# Nanobody mutants against an Actinomycetes nuclear transport factor 2 family protein

The target is a nuclear transport factor 2 family protein from Actinomycetes.

Target sequence: MSAFPDNLRKAISTHDLEALVACFTQDYRCDMPTHPARSFVGQDVVRKNWTGLFARVPDIEARVLRSVQDGDVVWSEWEMTGTAVDDTRFLARGVVVAHTEGDRVAQANFYLDPVERDGA

Starting nanobody (VHH), numbered sequentially along the chain: QVQLVESGGGLVQPGGSLRLSCAASGFAFREFAMNWYRQVPGQGLEWVTSINKDGRTKYADSVKGRFTVSRDNPKSTVSLQMNSLKPEDTGVYYCMAYDPNVFQGAHWGQGTQVTVSS

A model of the two together, with the target as the first chain:
């Protein structure tokens, strides 16, 4: 049974960048089907992206709302919240479909995006 | 390809001034909030200031009254005027463009070094 997604949730909510990066394989492939130009490969890009996000949303917290594991594939539904440094609210929701190698994610389809703030 | 290129860093004495510039290309610049961050030695990456697409600005408490951010949409540039510089302002300054419709929507420049030393 994979430590994902709980290992990632904990790393995000404790702002532990190296634990976060360690949740992924060295050659991790992130596919972003709704934003294909933002897809990337490698732990170094994970570190760069999350260094920036932690600086922008210093109180970010993550919750896993539900998950299902089917062999090496974990489907997880997420909510991430916080306050950005410009005092705007940060709210993101969506699904990550992760292909795991042991406790690490080797490839994922990432369907998690900011929630529109209108009409709340 | 999105590109952000910072310039204007250098060595300056305490109390001095520098003006940083960030040239942007490869995206609809006027639709993005633009940001300055800095990597201070011995500390993590630190937010400095933001300017939204409407020109509204916000500043970290440590730089309020000393730093001024501005944008020039026709030239696709954002600038940071830094006055009354202190040694604690020393660091690598990064320009960042954030697309608010994408979770990992940040694009970062390569940075420019600012050194405040007597």

All structures and effects on binding described here are computed, and none has been tested by experiment.

1. Gly105→Trp puts a bulky ring in the binder's CDR3, where glycine only grazes target Arg38. The mutation is predicted to be damaging. Tryptophan finds no steady partner, and binder Ala106 and His107 lose their hydrogen bonds to Arg38, which forms a salt bridge with binder Asp99. The ring probably disturbs how the loop lies against the arginine. The starting design remains the current lead.

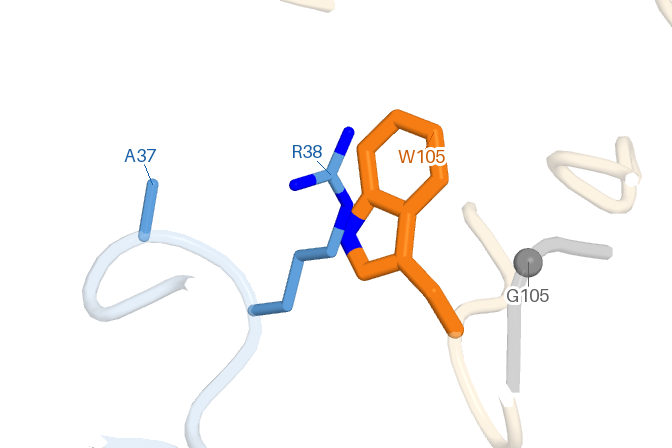
Gly105→Trp beside target Ala37 and Arg38, with the old side chain in gray, the new one in orange and target residues in blue. Dashes in these pictures mark polar contacts in a single prediction; only those that persist from model to model count as bonds in the text.

2. Pro100→Arg replaces a CDR3 proline in faint contact with target Pro114. The change is predicted to be tolerated, with no clear gain, and is not kept. Arginine only brushes target Thr88 and Pro114, so its charge seems to have little to work with.

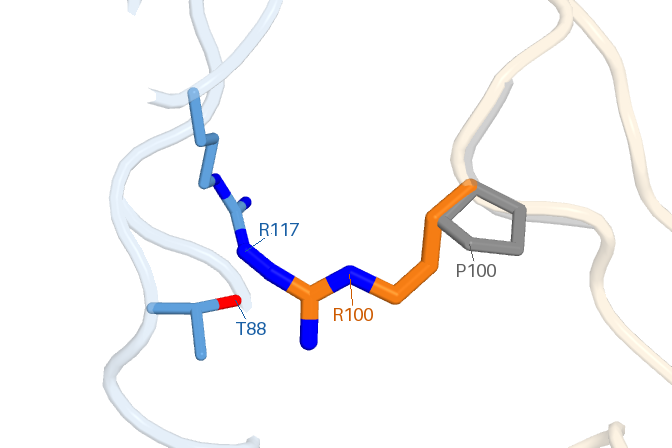
Pro100→Arg with target Thr88 and Arg117.

3. Asn101→Tyr alters the next CDR3 residue, at the fringe of target His35, Asp113 and Pro114. In silico the mutant is level with the current lead, which stays. Tyrosine has the same marginal contacts, suggesting that its ring buries little extra surface.

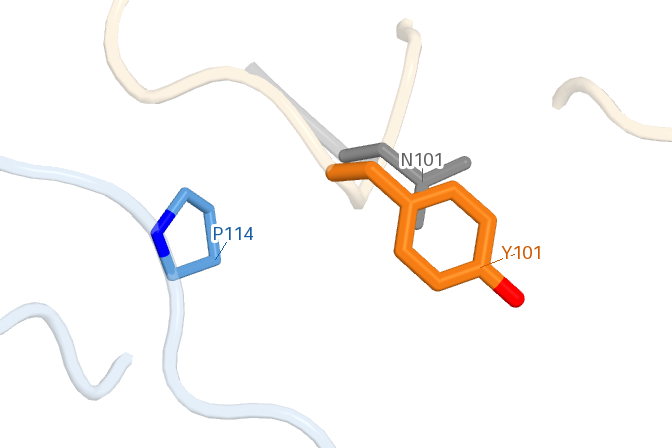
Asn101→Tyr with target Pro114.

4. Ser50→Asn lengthens a CDR2 side chain that just reaches target Asp86. The prediction is neutral, and serine is retained. Asparagine meets Asp86 just as lightly, so one small polar residue appears to serve as well as the other.

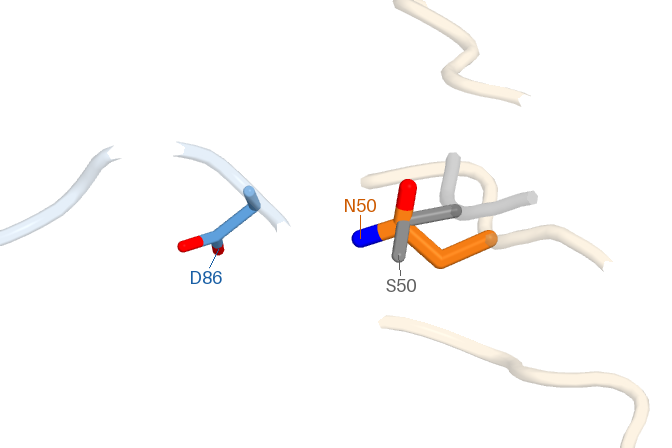
Ser50→Asn beside target Asp86.

5. Phe103→Ser removes a CDR3 ring nestled among target Trp50, Leu53, Met80, Phe90, Ala92, Phe110 and Leu112. This mutant underperforms in silico. Serine keeps the backbone hydrogen bond to target Asp113 and adds a bond to the Leu112 backbone, but the ring's packing is gone, as are the backbone bonds from binder Gln104 and Ala106 to target Arg38. A polar contact probably cannot compensate for vacating a hydrophobic pocket.

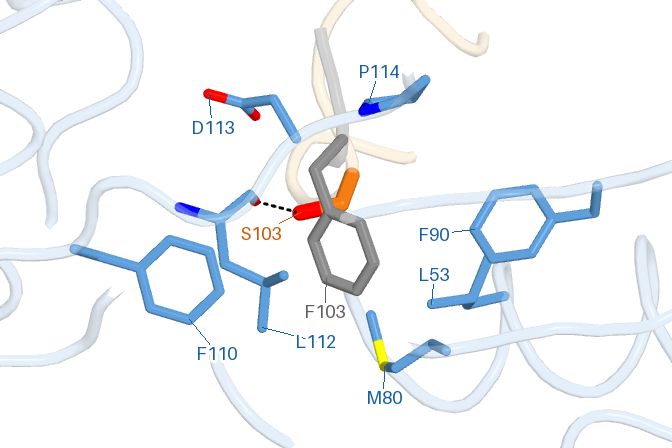
Phe103→Ser among target Leu53, Met80, Phe90, Phe110, Leu112, Asp113 and Pro114.

6. Gly105→Ala adds just a methyl group to the glycine beside target Arg38. The predicted effect is damaging. Alanine rests against Arg38, but binder Gln104 and Ala106 lose their backbone hydrogen bonds to it, and binder Tyr98 loses its bond to target Arg56. This arrangement of the loop may rely on glycine's small size or backbone freedom.

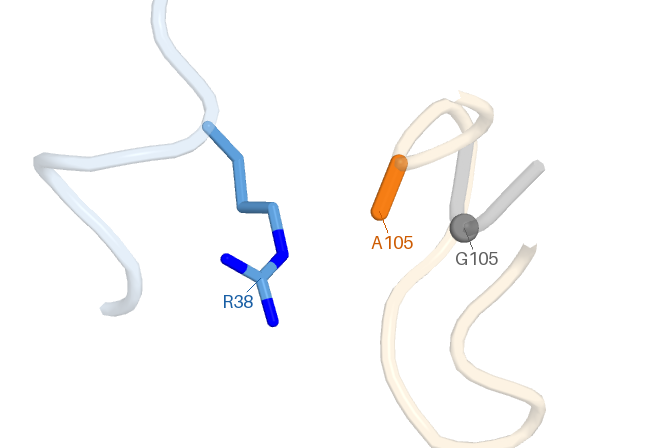
Gly105→Ala beside target Arg38.

7. Gly105→Tyr places an aromatic side chain at the same light contact with target Arg38. The mutant underperforms the current lead in silico. Tyrosine lies against the arginine, generally a favorable pairing, yet the hydrogen bonds from binder Ala106 and His107 to Arg38 disappear. They seem to be worth more than the new packing.

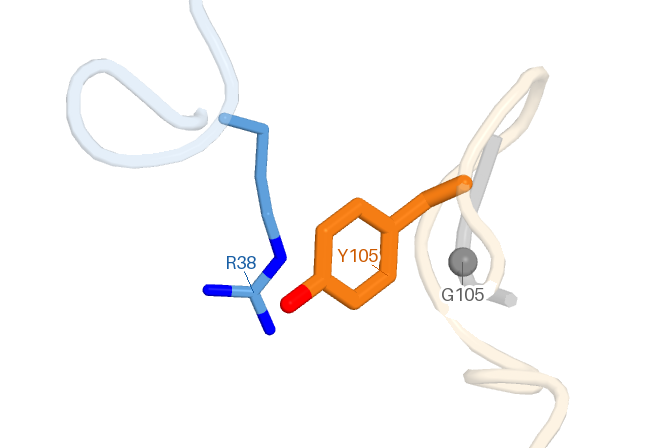
Gly105→Tyr with target Arg38.

8. Gly105→Ile brings a branched aliphatic group to where glycine skims target Arg38. It is predicted to be damaging. Isoleucine makes contact with Arg38, while binder Gln104, Ala106 and His107 all stop hydrogen bonding to that residue. Branching near the backbone restricts its geometry, which may pull the loop out of alignment.

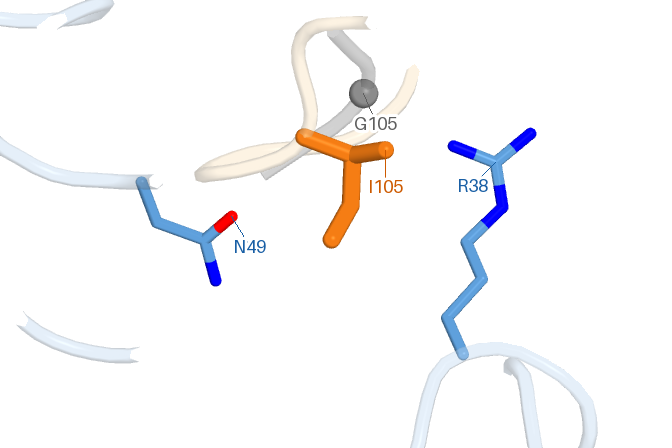
Gly105→Ile with target Arg38 and Asn49.

9. Gln104→Phe replaces a polar CDR3 residue that leans on target Asn49 and bonds through its backbone to target Arg38. The mutation is predicted to be advantageous. Phenylalanine preserves those contacts and also reaches target Met32, Phe40, Trp50 and Phe110. It likely fills a hydrophobic, largely aromatic space that glutamine leaves underused. This mutant becomes the current lead.

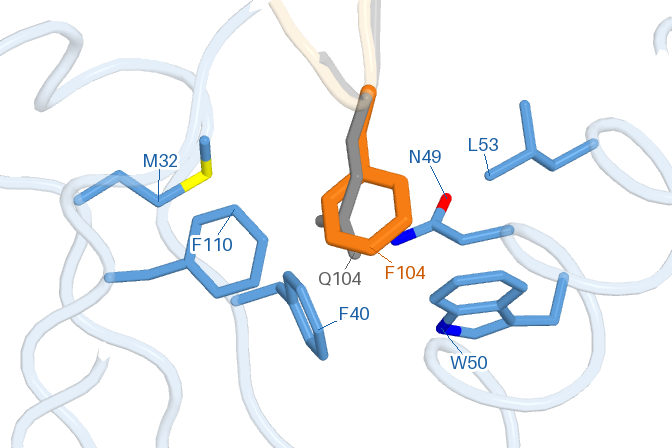
Gln104→Phe among target Met32, Phe40, Asn49, Trp50, Leu53 and Phe110.

10. Ala106→Tyr enlarges a CDR3 residue that, in the current lead, hardly meets target Arg38. In silico it underperforms. The ring settles against Gly52 and Leu53 on a target helix, and binder Tyr98 loses its hydrogen bond to nearby target Arg56. Extra bulk may crowd this part of the interface.

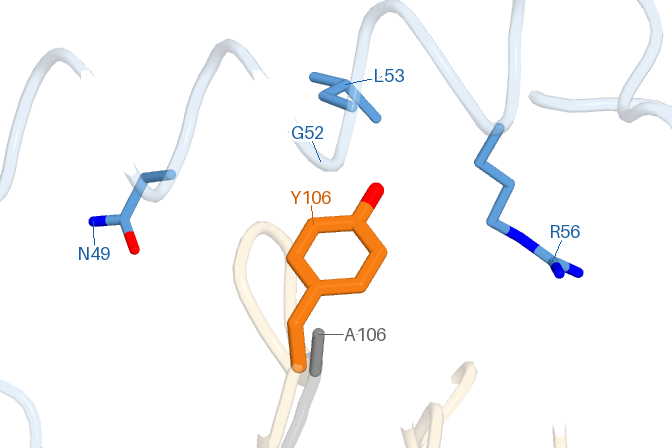
Ala106→Tyr with target Asn49, Gly52, Leu53 and Arg56.

11. Gly105→Asp introduces a negative charge where glycine lightly contacts target Arg38. On this lead, the change is predicted to be damaging. Aspartate forms a salt bridge with Arg38, but backbone hydrogen bonds are lost from binder Phe103 to target Asp113 and from binder Phe104 to Arg38. Binder Tyr98 also switches its hydrogen bond from target Arg56 to Asp86. The charge pair apparently comes at the expense of the loop's fit.

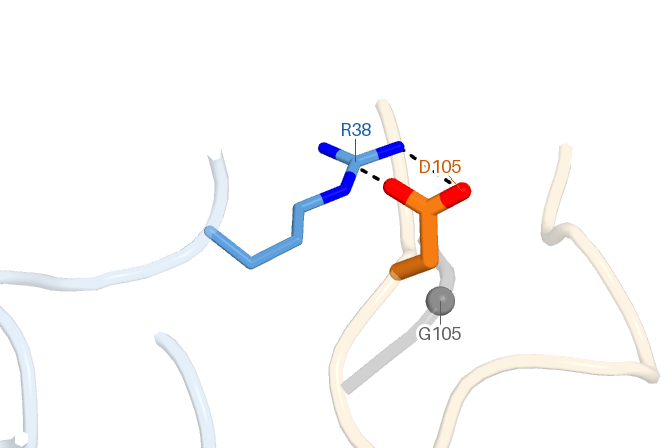
Gly105→Asp beside target Arg38.

12. Gly105→Glu sets a longer acidic side chain in place of the glycine next to target Arg38. The mutant underperforms by a wide margin in silico. Glutamate also pairs with Arg38, while binder Phe104 loses its backbone bond to that residue and the salt bridge from binder Lys58 to target Asp87 breaks. Since Lys58 is in CDR2, the disturbance seems to spread beyond the mutated loop.

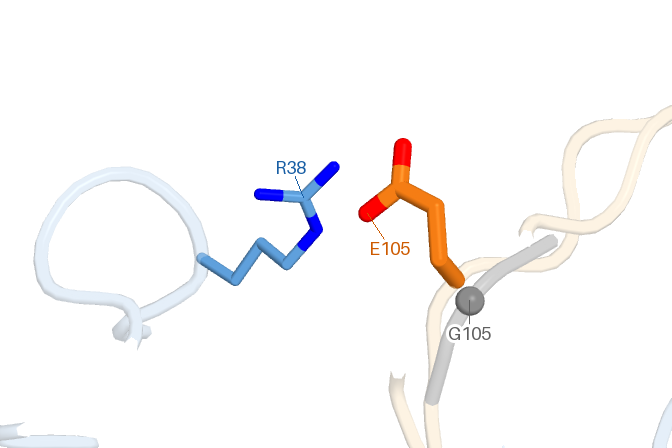
Gly105→Glu with target Arg38.

13. Phe103→Leu puts a smaller hydrophobic residue into the pocket lined by target Trp50, Leu53, Met80, Phe90, Ala92, Phe110 and Leu112. It outperforms the current lead in silico. Leucine gives up Trp50, Ala92 and the backbone bond to target Asp113, but holds the rest and adds target Pro114. Hydrogen bonds rearrange too: binder Tyr37 gains one to the target Ala55 backbone, the binder Pro100 backbone gains one to target Arg56, and binder Tyr98 trades Arg56 for target Asp86. Leucine may let the binder settle better while still occupying the pocket. The current lead now carries Phe103→Leu + Gln104→Phe.

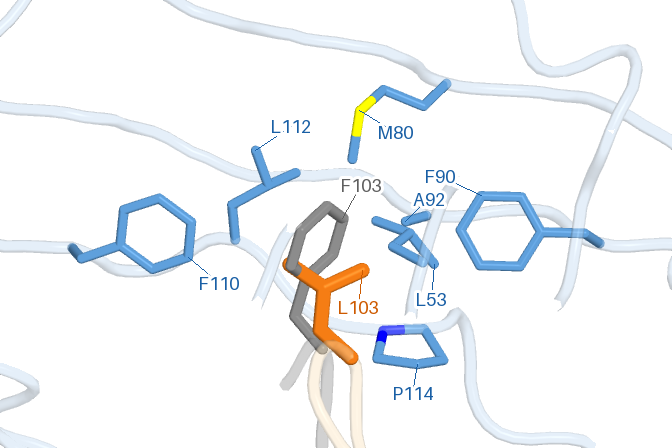
Phe103→Leu among target Leu53, Met80, Phe90, Ala92, Phe110, Leu112 and Pro114.

14. Ala106→Tyr is made on the new lead, where alanine grazes target Gly52. The predicted effect is severely damaging. Tyrosine presses on target Gly52, Leu53 and Arg56. Binder Pro100 and Val102 lose their backbone bonds to Arg56, and binder Trp108 leaves target Ala55. As with the earlier lead, a large ring against this helix appears to displace more useful interactions.

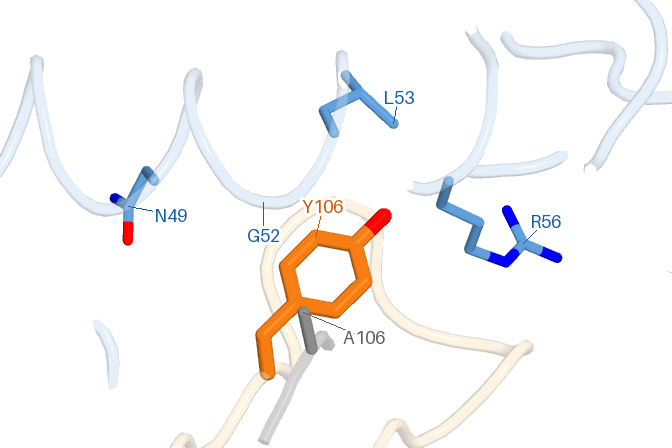
Ala106→Tyr beside target Asn49, Gly52, Leu53 and Arg56.

15. Gly105→Asp now replaces a glycine that has no steady contact with the target. Here the mutation is predicted to be advantageous, and it joins the current lead. Binder Asp105 and Leu103 form backbone hydrogen bonds to target Arg56, while the bond from binder Pro100 is lost. No salt bridge to target Arg38 appears at position 105. Only residue 103 distinguishes this design from mutant 11, so leucine probably seats the loop in a way that accommodates aspartate and favors bonding to Arg56.

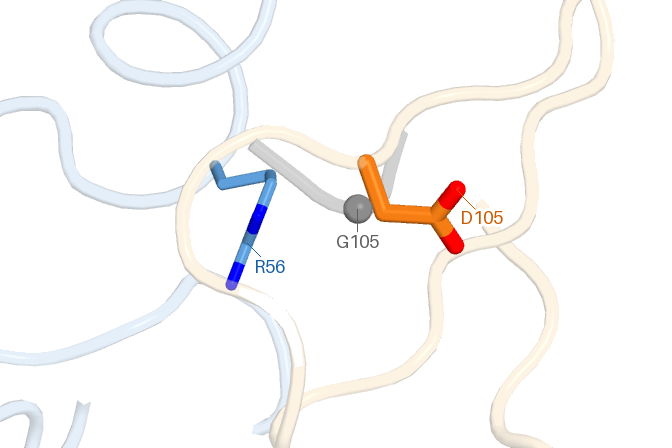
Gly105→Asp beside target Arg56.

16. Tyr98→Ser shortens a CDR3 residue that lies against target Arg56 and hydrogen bonds to target Asp86. In silico the mutant underperforms heavily. Serine scarcely reaches Arg56, and binder Val102, Leu103 and Asp105 all lose their backbone bonds to it, with Asp105 turning to target Arg38. The tyrosine ring likely holds Arg56 where the loop can engage it.

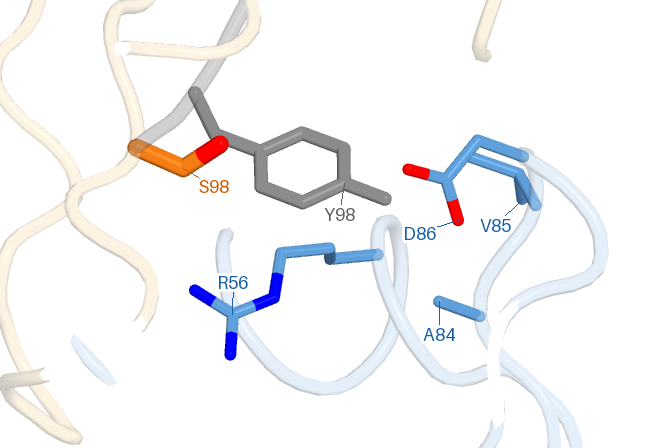
Tyr98→Ser with target Arg56, Ala84, Val85 and Asp86.

17. Leu103→Ser exchanges the side chain enclosed by target Leu53, Met80, Phe90, Phe110, Leu112 and Pro114 for a small polar one. This is predicted to be very damaging. Serine retains the backbone bond to target Arg56 but none of the packing, and binder Val102 loses its own bond to Arg56. Together with mutant 5, this points to a need for hydrophobic bulk in the pocket.

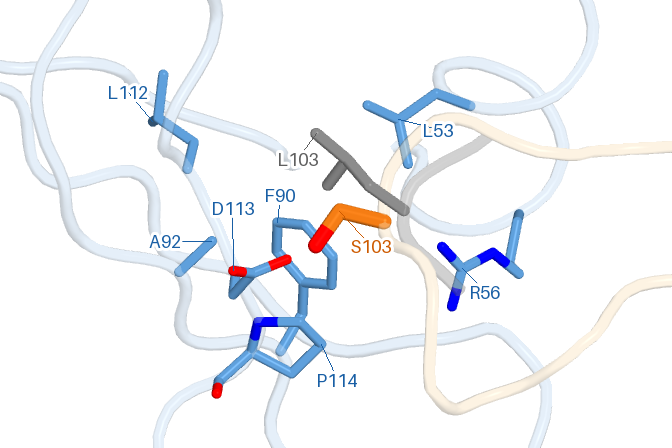
Leu103→Ser among target Leu53, Arg56, Phe90, Ala92, Leu112, Asp113 and Pro114.

18. Phe104→Ile substitutes a branched chain for the ring that contacts target Met32, Asn49, Trp50, Leu53 and Phe110. The mutant greatly underperforms in silico. Isoleucine touches target Met32, Phe40, Trp50 and Phe110, but the binder shifts on the target, and its Val102 and Leu103 lose their backbone bonds to target Arg56. Hydrophobicity alone seems insufficient, and the ring's reach and flat shape probably help position the loop.

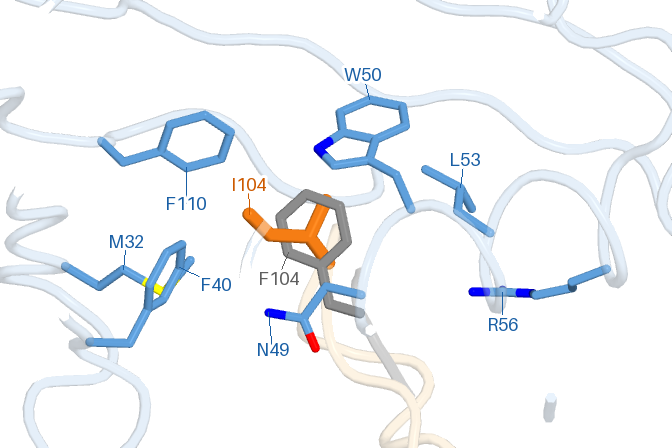
Phe104→Ile among target Met32, Phe40, Asn49, Trp50, Leu53, Arg56 and Phe110.

The best design overall is mutant 15, Phe103→Leu + Gln104→Phe + Gly105→Asp. It far outperforms the starting nanobody in silico, and its interface is predicted with confidence.

Final sequence: QVQLVESGGGLVQPGGSLRLSCAASGFAFREFAMNWYRQVPGQGLEWVTSINKDGRTKYADSVKGRFTVSRDNPKSTVSLQMNSLKPEDTGVYYCMAYDPNVLFDAHWGQGTQVTVSS

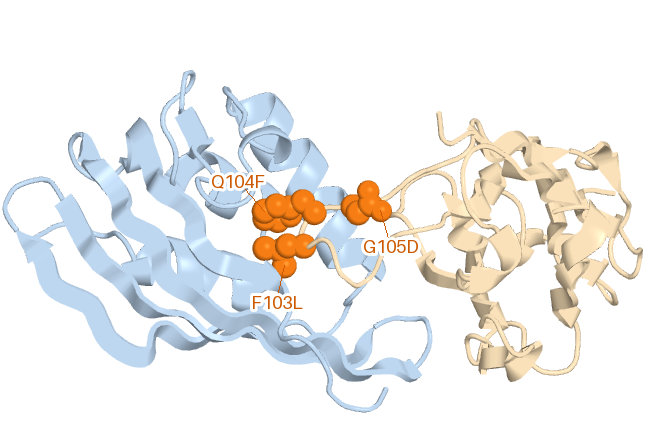
The final complex, with the target in pale blue, the binder in pale orange and the side chains that differ from the start as orange spheres.

Against this target, the predictions favor a CDR3 that fills the hydrophobic pocket while its backbone hydrogen bonds to target Arg56. Binder position 103 does best with leucine, ahead of phenylalanine, and position 104 with phenylalanine, ahead of glutamine or isoleucine. Tyrosine at binder position 98 appears to support the arrangement by spanning target Arg56 and Asp86. Around this core, framework Tyr37 and Trp108 meet target Ala55, framework Trp47 meets target Val85, and CDR2 Lys58 pairs with target Asp87, although no mutant tests these contacts. The substitutions tried at binder positions 50, 100 and 101 make little predicted difference.

The predictions disfavor serine at binder positions 98 and 103 and a bulky ring in place of binder Ala106. Binder position 105 depends on its neighbors: alongside Phe103, glycine beats every replacement tried, whereas alongside Leu103, aspartate is preferred. In these models, added packing or a new salt bridge to target Arg38 is best avoided when it costs the loop its backbone hydrogen bonds.